Nanobody variants against Phaeodactylibacter phosphoribosylpyrophosphate synthetase

Target sequence: MRHFDNLVEATQTLKKEGYAHEFTLKRDRIYCEDLNKAFTPDHFEVEQVLHFEGADSSPDTRSTLFLIKTDSNDNGTLIEEDGMYGTDNVSPQLLEKFKRHK

Starting nanobody, numbered sequentially along the chain: EVQLVESGGGLVQPGGSLRLSCAASGFTFGNYRMSWVRQAPGKGLEWIGRILLNGNTVYNPSLESLVTISRDNSKNTLYLQMNSLRAEDTATYYCARHFSRYIDDNPFGVAYWGQGTTVTVSS

Here is the predicted structure of the unmutated complex.
């Protein structure tokens, strides 16, 4: 089980552990800008979810980090601020992939 | 208050090198993707590159061999190293902080800009 004090420590350590890529959400897939590669929900899994509190533990300053493993072994992290579920521009199939890993 | 202050600009000879700095305050620096953008006199904005949360960098392909972006989270400072400078690199260079999630809806994805630092490449 992984535990980190903050988001910066987590991303740096996980990069050294083989989670070397950073993903962002698109409407129906995740995208790795440094590889110019995209993965639909069928081609990756969320391995773990880590939660990070802001300085005052406010919900508006919390972040969530998802450890991602892809079918091509291009593994990495996807980081979102709280409120990801409030965006209407993410497909249900993609959003469900992240909801199942609380 | 979010503040971004660029420095390190000046006059440099062709073929020279220069490192620009961007001092950031008013936000948790390590939680944001950051970019460098430039604007040559009379031209539009040109994106130079972006540094991601995990430290990976993505560059404008036309500039990739000439620039290196780095950050020091302990000093809240973003850096742009430029090498082999040419007259066409004369521009005002801006540090920029991105929105966390709106990269697709904004070509630059930028929420906040610095005032810029001017680089002049001339003999």
């Amino acid at each position: 089980m992984r535990h980190f004090d903050n988001l910066v420590e987590a991303t740096q350590t996980l990069k050294k552990e083989g989670y070397a890529h950073e993903f962002t959400l698109k409407r129906d897939r995740i995208y790795c800008e440094d590889l110019n590669k995209a993965f639909t929900p069928d081609h990756f899994e969320v391995e773990q979810v880590l939660h990070f509190e802001g300085a005052d533990s406010s919900p508006d300053t919390r972040s969530t980090l998802f450890l991602i493993k892809t079918d091509s072994n291009d593994n990495g992290t996807l980081i979102e601020e709280d409120g990801m579920y409030g965006t209407d521009n993410v497909s249900p199939q993609l959003l469900e992939k992240f909801k199942r890993h609380k | 208050e979010v503040q971004l202050v660029e420095s390190g600009g000046g006059l440099v000879q062709p073929g020279g090198s220069l490192r620009l700095s961007c001092a950031a305050s008013g936000f948790t620096f390590g939680n944001y993707r950051m970019s460098w953008v430039r604007q040559a006199p009379g031209k539009g904005l040109e994106w130079i590159g972006r540094i991601l949360l995990n430290g990976n960098t993505v560059y404008n392909p036309s500039l990739e061999s000439l620039v290196t972006i780095s950050r020091d989270n302990s000093k809240n400072t973003l850096y742009l190293q430029m090498n082999s400078l040419r007259a066409e690199d004369t521009a005002t260079y801006y540090c920029a902080r991105h929105f966390s999630r709106y990269i697709d809806d904004n070509p630059f994805g930028v929420a906040y800009w610095g005032q810029g630092t001017t680089v002049t490449v001339s003999s």

All structures and outcomes here were predicted computationally, and none was checked by experiment.

1. Predicted affinity after N54T/V58N turned out far lower than for the starting nanobody, the initial reference. Binder N54 had hydrogen-bonded to target K15, A20 and E22, while binder V58 rested against target E33 and D34. The variant could not be placed reliably, and neither mutation could be blamed alone.

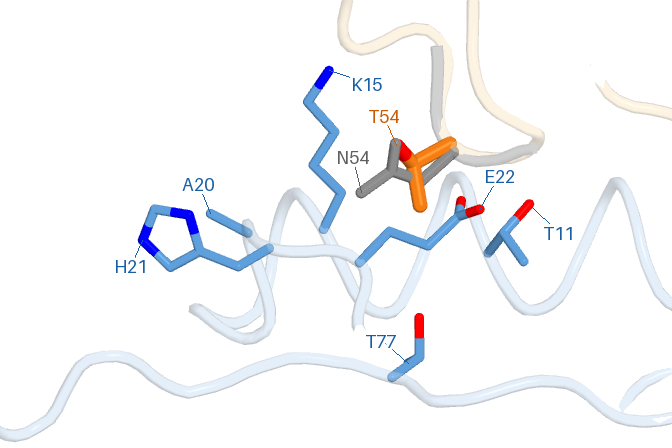
N54T near target K15, A20 and E22, with the old side chain gray, the new one orange and target residues blue. Throughout, dashed lines are the polar contacts of just the one model drawn; a bond that most other predictions lack is treated as absent in the text.

2. According to the prediction, N54I/N56T made the binder much worse at holding the target. These CDR2 asparagines had supplied hydrogen bonds to target K15, A20, E22 and D34. No dependable pose emerged, but removing both amides plausibly disrupted that polar network.

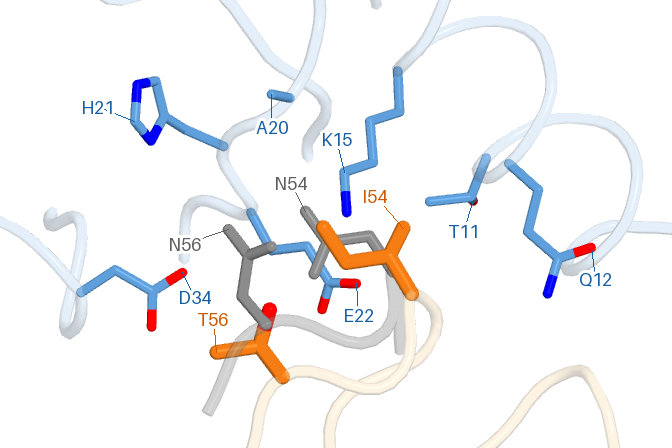
N54I/N56T beside target K15, A20, E22 and D34.

3. L53V was expected to leave the nanobody better able to bind, and it became the reference. Like leucine, valine lay against target E22 and I79 and made a backbone hydrogen bond to E22. Elsewhere, binder Y32 gained a hydrogen bond to target E81, and binder R101 a salt bridge to target E80. The shorter side chain may have let the neighboring loops settle closer.

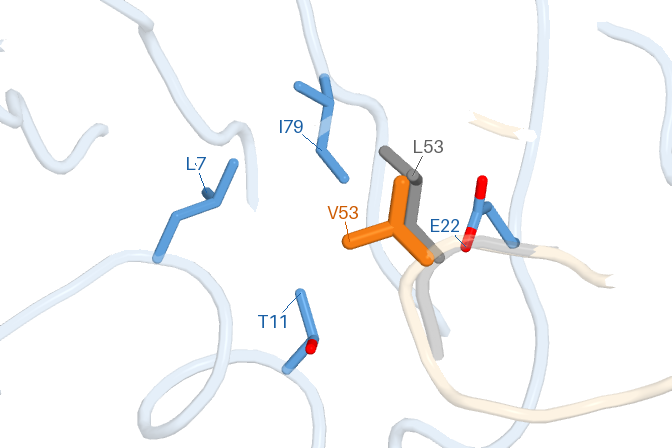
L53V beside target E22 and I79.

4. For I103Y/G109N, modelled binding showed a gain over the reference, and both mutations were carried forward. Binder I103 had lacked a steady contact, whereas Y103 formed a backbone-to-backbone hydrogen bond with target L25 and lay against K26, Y31 and E33. Binder R101 also bonded to target L25, and binder D105 paired with target K26. Position 109 had no lasting contact either way, but the pair did not separate their contributions.

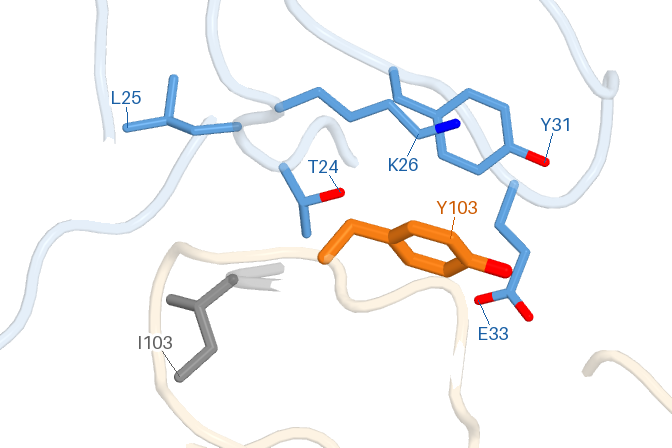
I103Y among target L25, K26, Y31 and E33.

5. Computed affinity following G30R/N31M fell sharply. Binder G30 had grazed target V8, and binder N31 had touched target L7 and hydrogen-bonded to S63. Two longer side chains may have crowded this part of CDR1, though there was no trustworthy pose to confirm it.

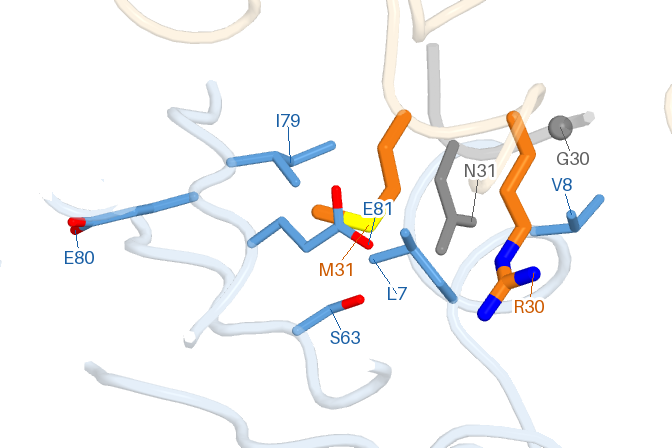
G30R/N31M near target L7, V8 and S63.

6. The prediction had Y102V weakening the binder's hold. The tyrosine had only brushed target T24, L25 and N89, and valine kept just a faint touch on L25. Binder N31 also lost its bond to target S63. The ring's reach may have mattered, but such light contacts explained little.

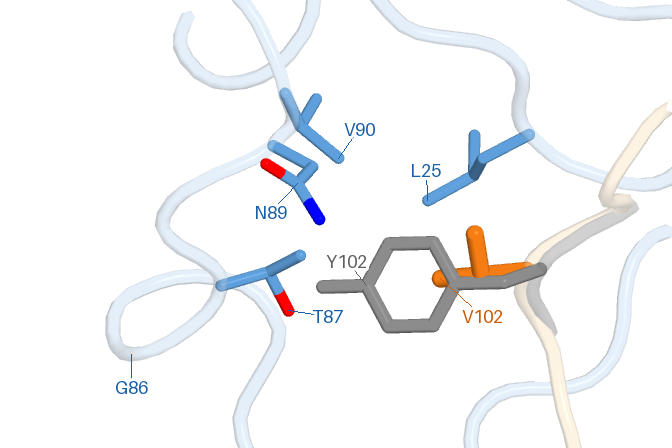
Y102V near target L25, N89 and V90.

7. N54E/Y103V was predicted to leave the nanobody far less able to bind, with no convincing placement on the target. Glutamate would put a negative charge near target E22, where binder N54 had hydrogen-bonded, and valine lacked the ring that had covered target K26, Y31 and E33. Either could have contributed.

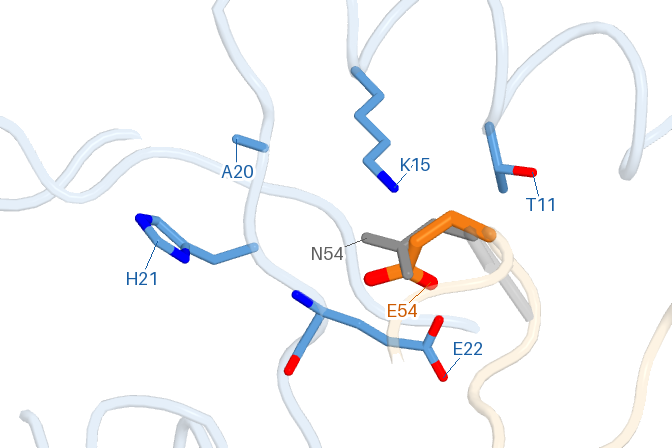
N54E beside target K15, A20 and E22.

8. With Y102L/Y103V, the computed result was a loss of binding relative to the reference. Leucine sat more firmly against target L25 than tyrosine had, but binder V103 lost the backbone bond to L25 and only skimmed that residue and target K26. The added hydrophobic contact apparently did not make up for what was removed.

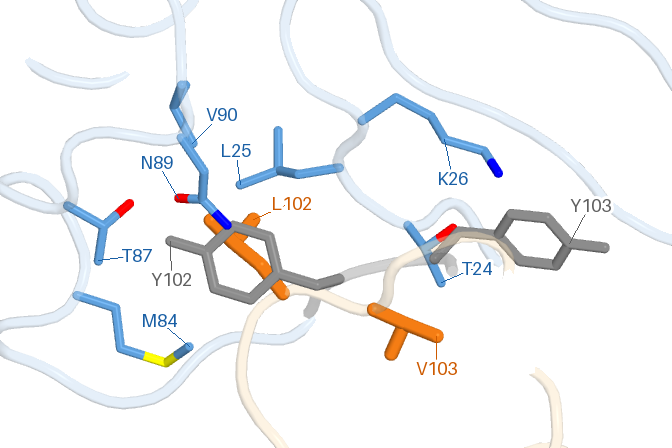
Y102L/Y103V near target L25, K26 and N89.

9. Predicted affinity with G30N came out lower. Asparagine made fuller contact with target V8 than glycine had, while binder S100 lost its packing against target E81. A polar amide is a poor partner for valine, and the loop may also have benefited from glycine's flexibility.

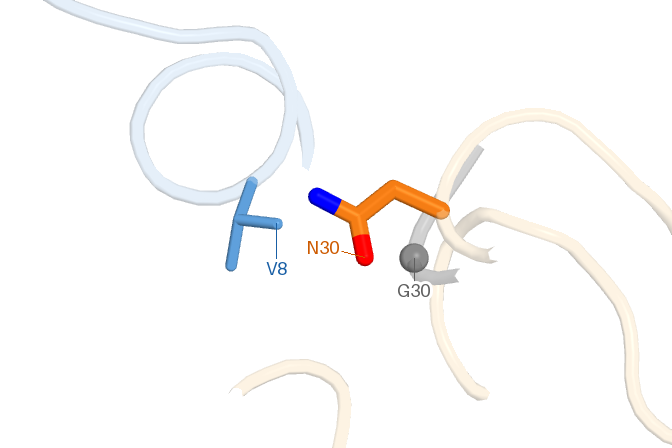
G30N next to target V8.

10. In the model, N56T made the binder worse at holding the target. Threonine kept the hydrogen bond to target K15 and touched D34, but the bonds to D34 and the A20 backbone disappeared. One short hydroxyl probably could not bridge the partners that the amide had reached.

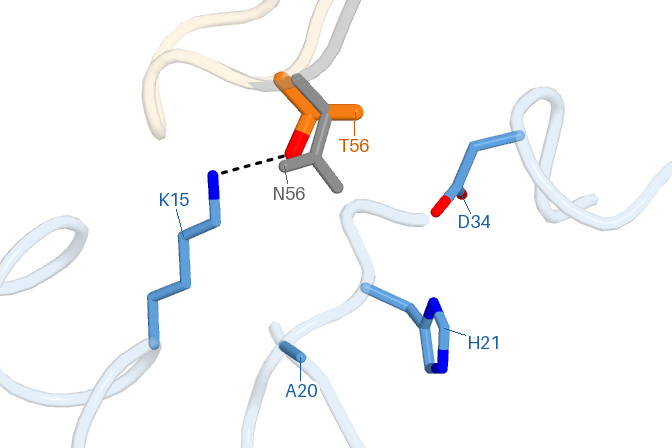
N56T among target K15, A20 and D34.

11. The Y102E variant was expected to bind less well. Glutamate only grazed target L25 and K26, and binder R101 lost its backbone bond and packing with L25. New contacts, including binder Y103 against target N89 and V90, did not compensate. A carboxylate seemed ill suited to this partly hydrophobic patch.

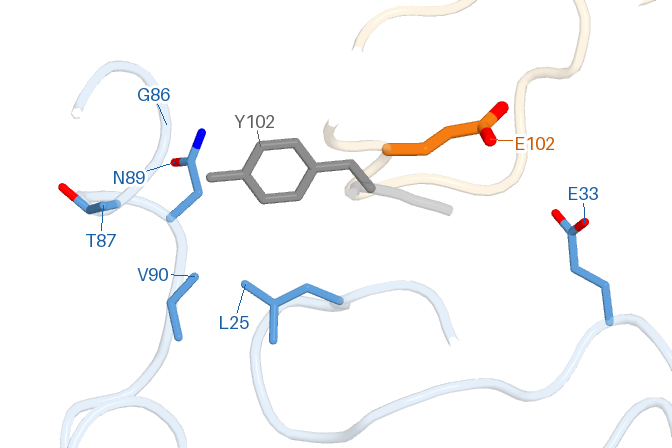
Y102E near target L25, N89 and V90.

12. Modelled binding for N56T/Y103I showed a large loss against the reference. Binder T56 again gave up the bonds to target A20 and D34. Binder I103 traded the tyrosine's contacts for packing on target T24 and a backbone bond to K26. The drop exceeded that of N56T alone, suggesting that the tyrosine helped in this background.

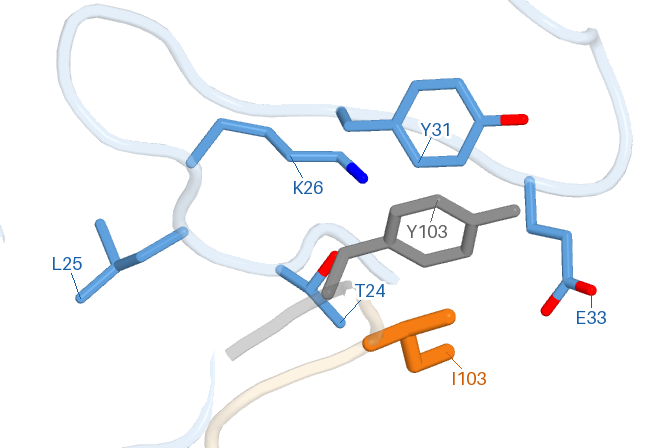
Y103I beside target T24, L25 and K26.

13. Computed affinity after F29L/Y32H turned out higher, and this design became the reference. Histidine kept the hydrogen bond to target E81 without the tyrosine's packing, and binder N31 lost its bond to target S63. Position 29 made no steady target contact before or after. These contacts did not explain the gain, which might reflect a change in the shape of CDR1.

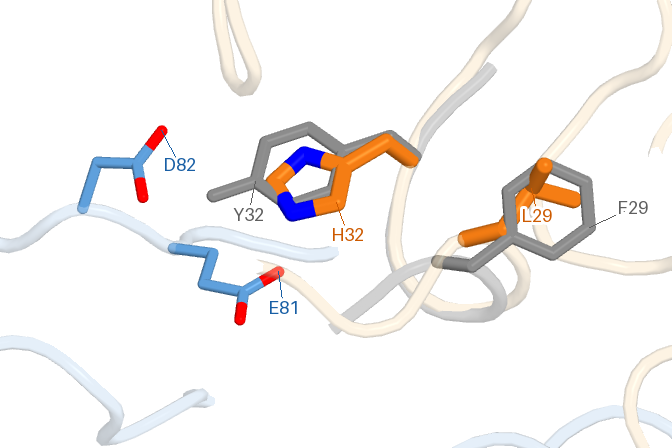
F29L/Y32H with target E81 and D82.

14. According to the prediction, R50F greatly weakened the binder's hold. Phenylalanine still touched target E33 but could not replace the arginine's salt bridge. The nanobody shifted, losing backbone bonds from its N54 to target Q12 and from its Y103 to target L25. The charge pair probably helped anchor the whole orientation.

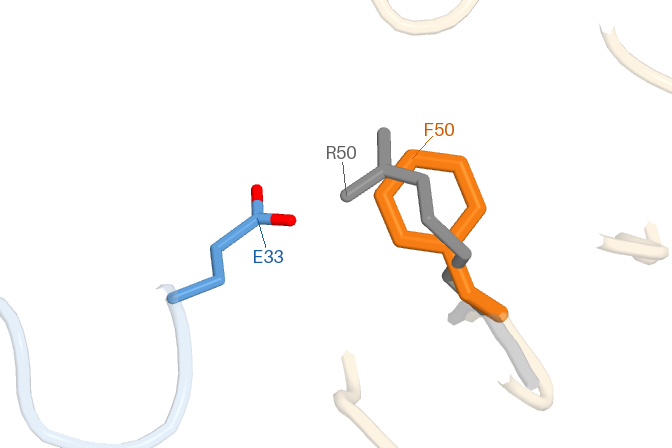
R50F next to target E33.

15. L52K/Y103V was predicted to leave the nanobody much less able to bind, and it gave no reliable pose. Binder L52 had packed against target E22, so lysine might look like a natural partner, but burying a charge can cost more than pairing it returns. The simultaneous loss of the binder's Y103 ring left the cause unresolved.

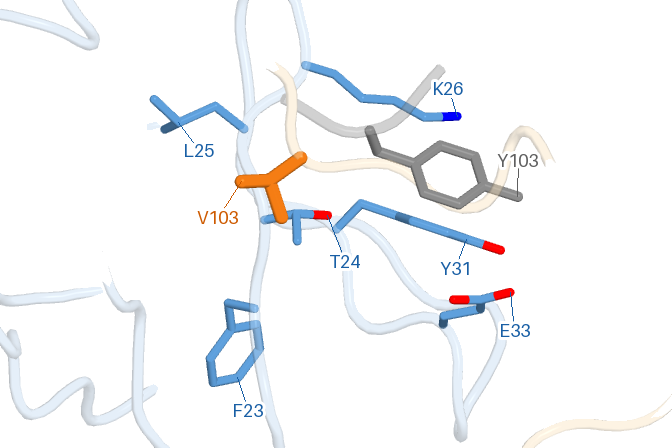
Y103V near target L25, K26, Y31 and E33.

16. For L52V/Y102V, computed binding fell far below the reference. Binder V52 still met target E22. In this reference, however, binder Y102 had packed against target L25, N89 and V90 and hydrogen-bonded to the G86 backbone, whereas valine barely reached L25. The pose also moved. Losing the ring likely contributed, as in design 6, while the share of L52V remained unknown.

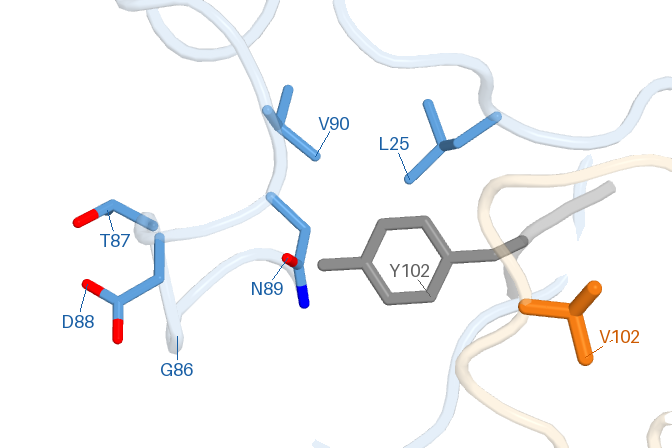
Y102V among target L25, G86, N89 and V90.

17. Predicted affinity following N31K/R101S was about unchanged, and the reference was kept. Binder K31 still touched target L7. Binder S101 retained the backbone bond to target L25 and contact with E80 but lost the salt bridge, while binder Y102 gained contact with target K26. Unless the mutations offset each other, the charge at 101 was dispensable.

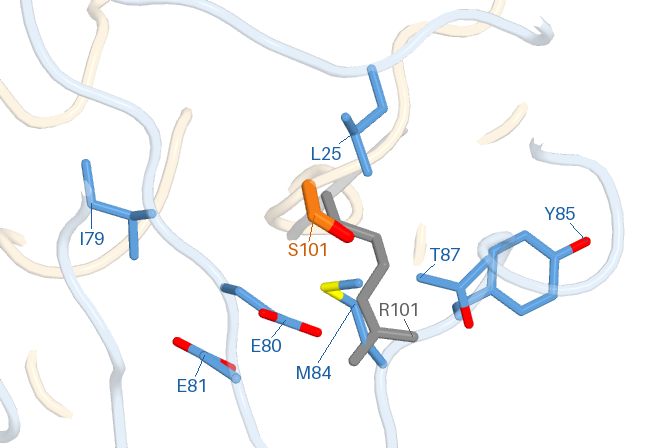
R101S beside target L25 and E80.

18. In the model, Y103I left the binder's hold roughly the same, so it was not adopted. Isoleucine lost the backbone bond to target L25 and the packing on K26, Y31 and E33, settling against N89 instead. Unlike design 12, this variant had binder N56 intact and carried F29L/Y32H, which may have made the tyrosine easier to spare.

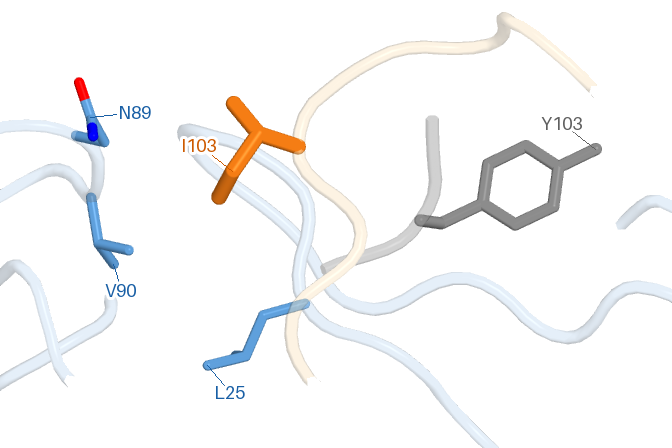
Y103I near target L25, N89 and V90.

19. The L52D/R101K variant was expected to bind far less well, and no credible pose was found. Aspartate would place a negative charge where binder L52 had met target E22. Since binder position 101 had accepted serine in design 17, repulsion at 52 was the likelier cause, although neither mutation was tested alone.

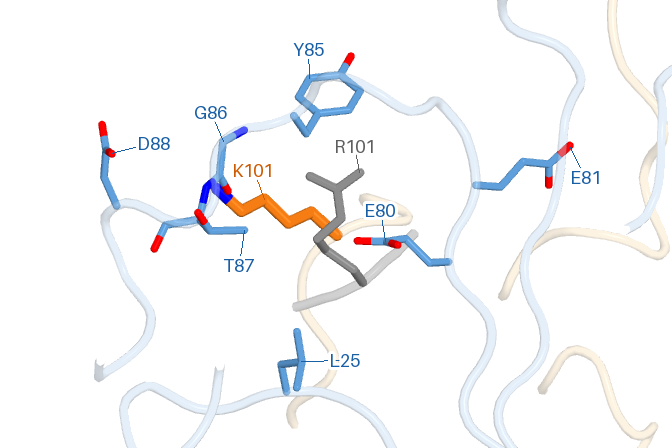
R101K near target L25, E80 and E81.

Design 13 was the best of the series. It carried F29L/Y32H/L53V/I103Y/G109N and was predicted to bind far better than the start, with moderate confidence in its modelled interface.

Its sequence: EVQLVESGGGLVQPGGSLRLSCAASGFTLGNHRMSWVRQAPGKGLEWIGRILVNGNTVYNPSLESLVTISRDNSKNTLYLQMNSLRAEDTATYYCARHFSRYYDDNPFNVAYWGQGTTVTVSS

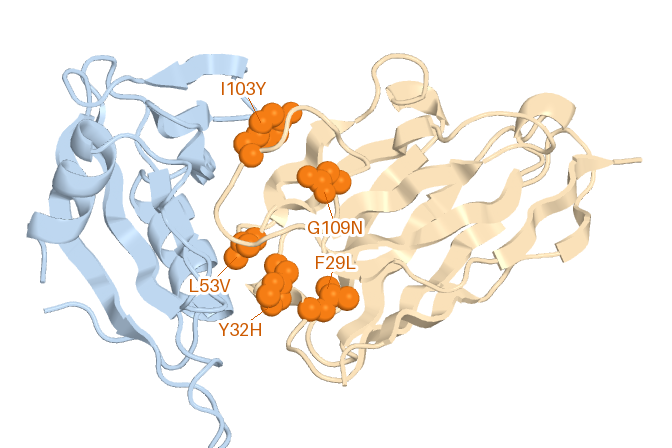
The whole final complex, with the target pale blue, the binder pale orange and side chains that differ from the start as orange spheres.

Against this target, the predictions favored a precisely fitted CDR2. That meant arginine at binder position 50 to pair with target E33, leucine at 52 and the compact valine at 53 against target E22, and asparagines at 54 and 56 to hydrogen-bond around target K15, A20, E22 and D34. Single mutations supported the choices at 50, 53 and 56, while the evidence for 52 and 54 came only from pairs.

In CDR3, they favored a backbone bond from binder position 101 to target L25, and tyrosine at 102 over target L25, N89 and V90. Binder Y103, introduced with N109, made broad contacts, but its value depended on the background. In CDR1, they favored G30 and the L29/H32 pair, with the histidine bonding to target E81. The binder changes they disfavored were removing the charge at 50, replacing the CDR2 amides, adding a side chain at 30, making 102 smaller or acidic, and probably putting either charge at 52.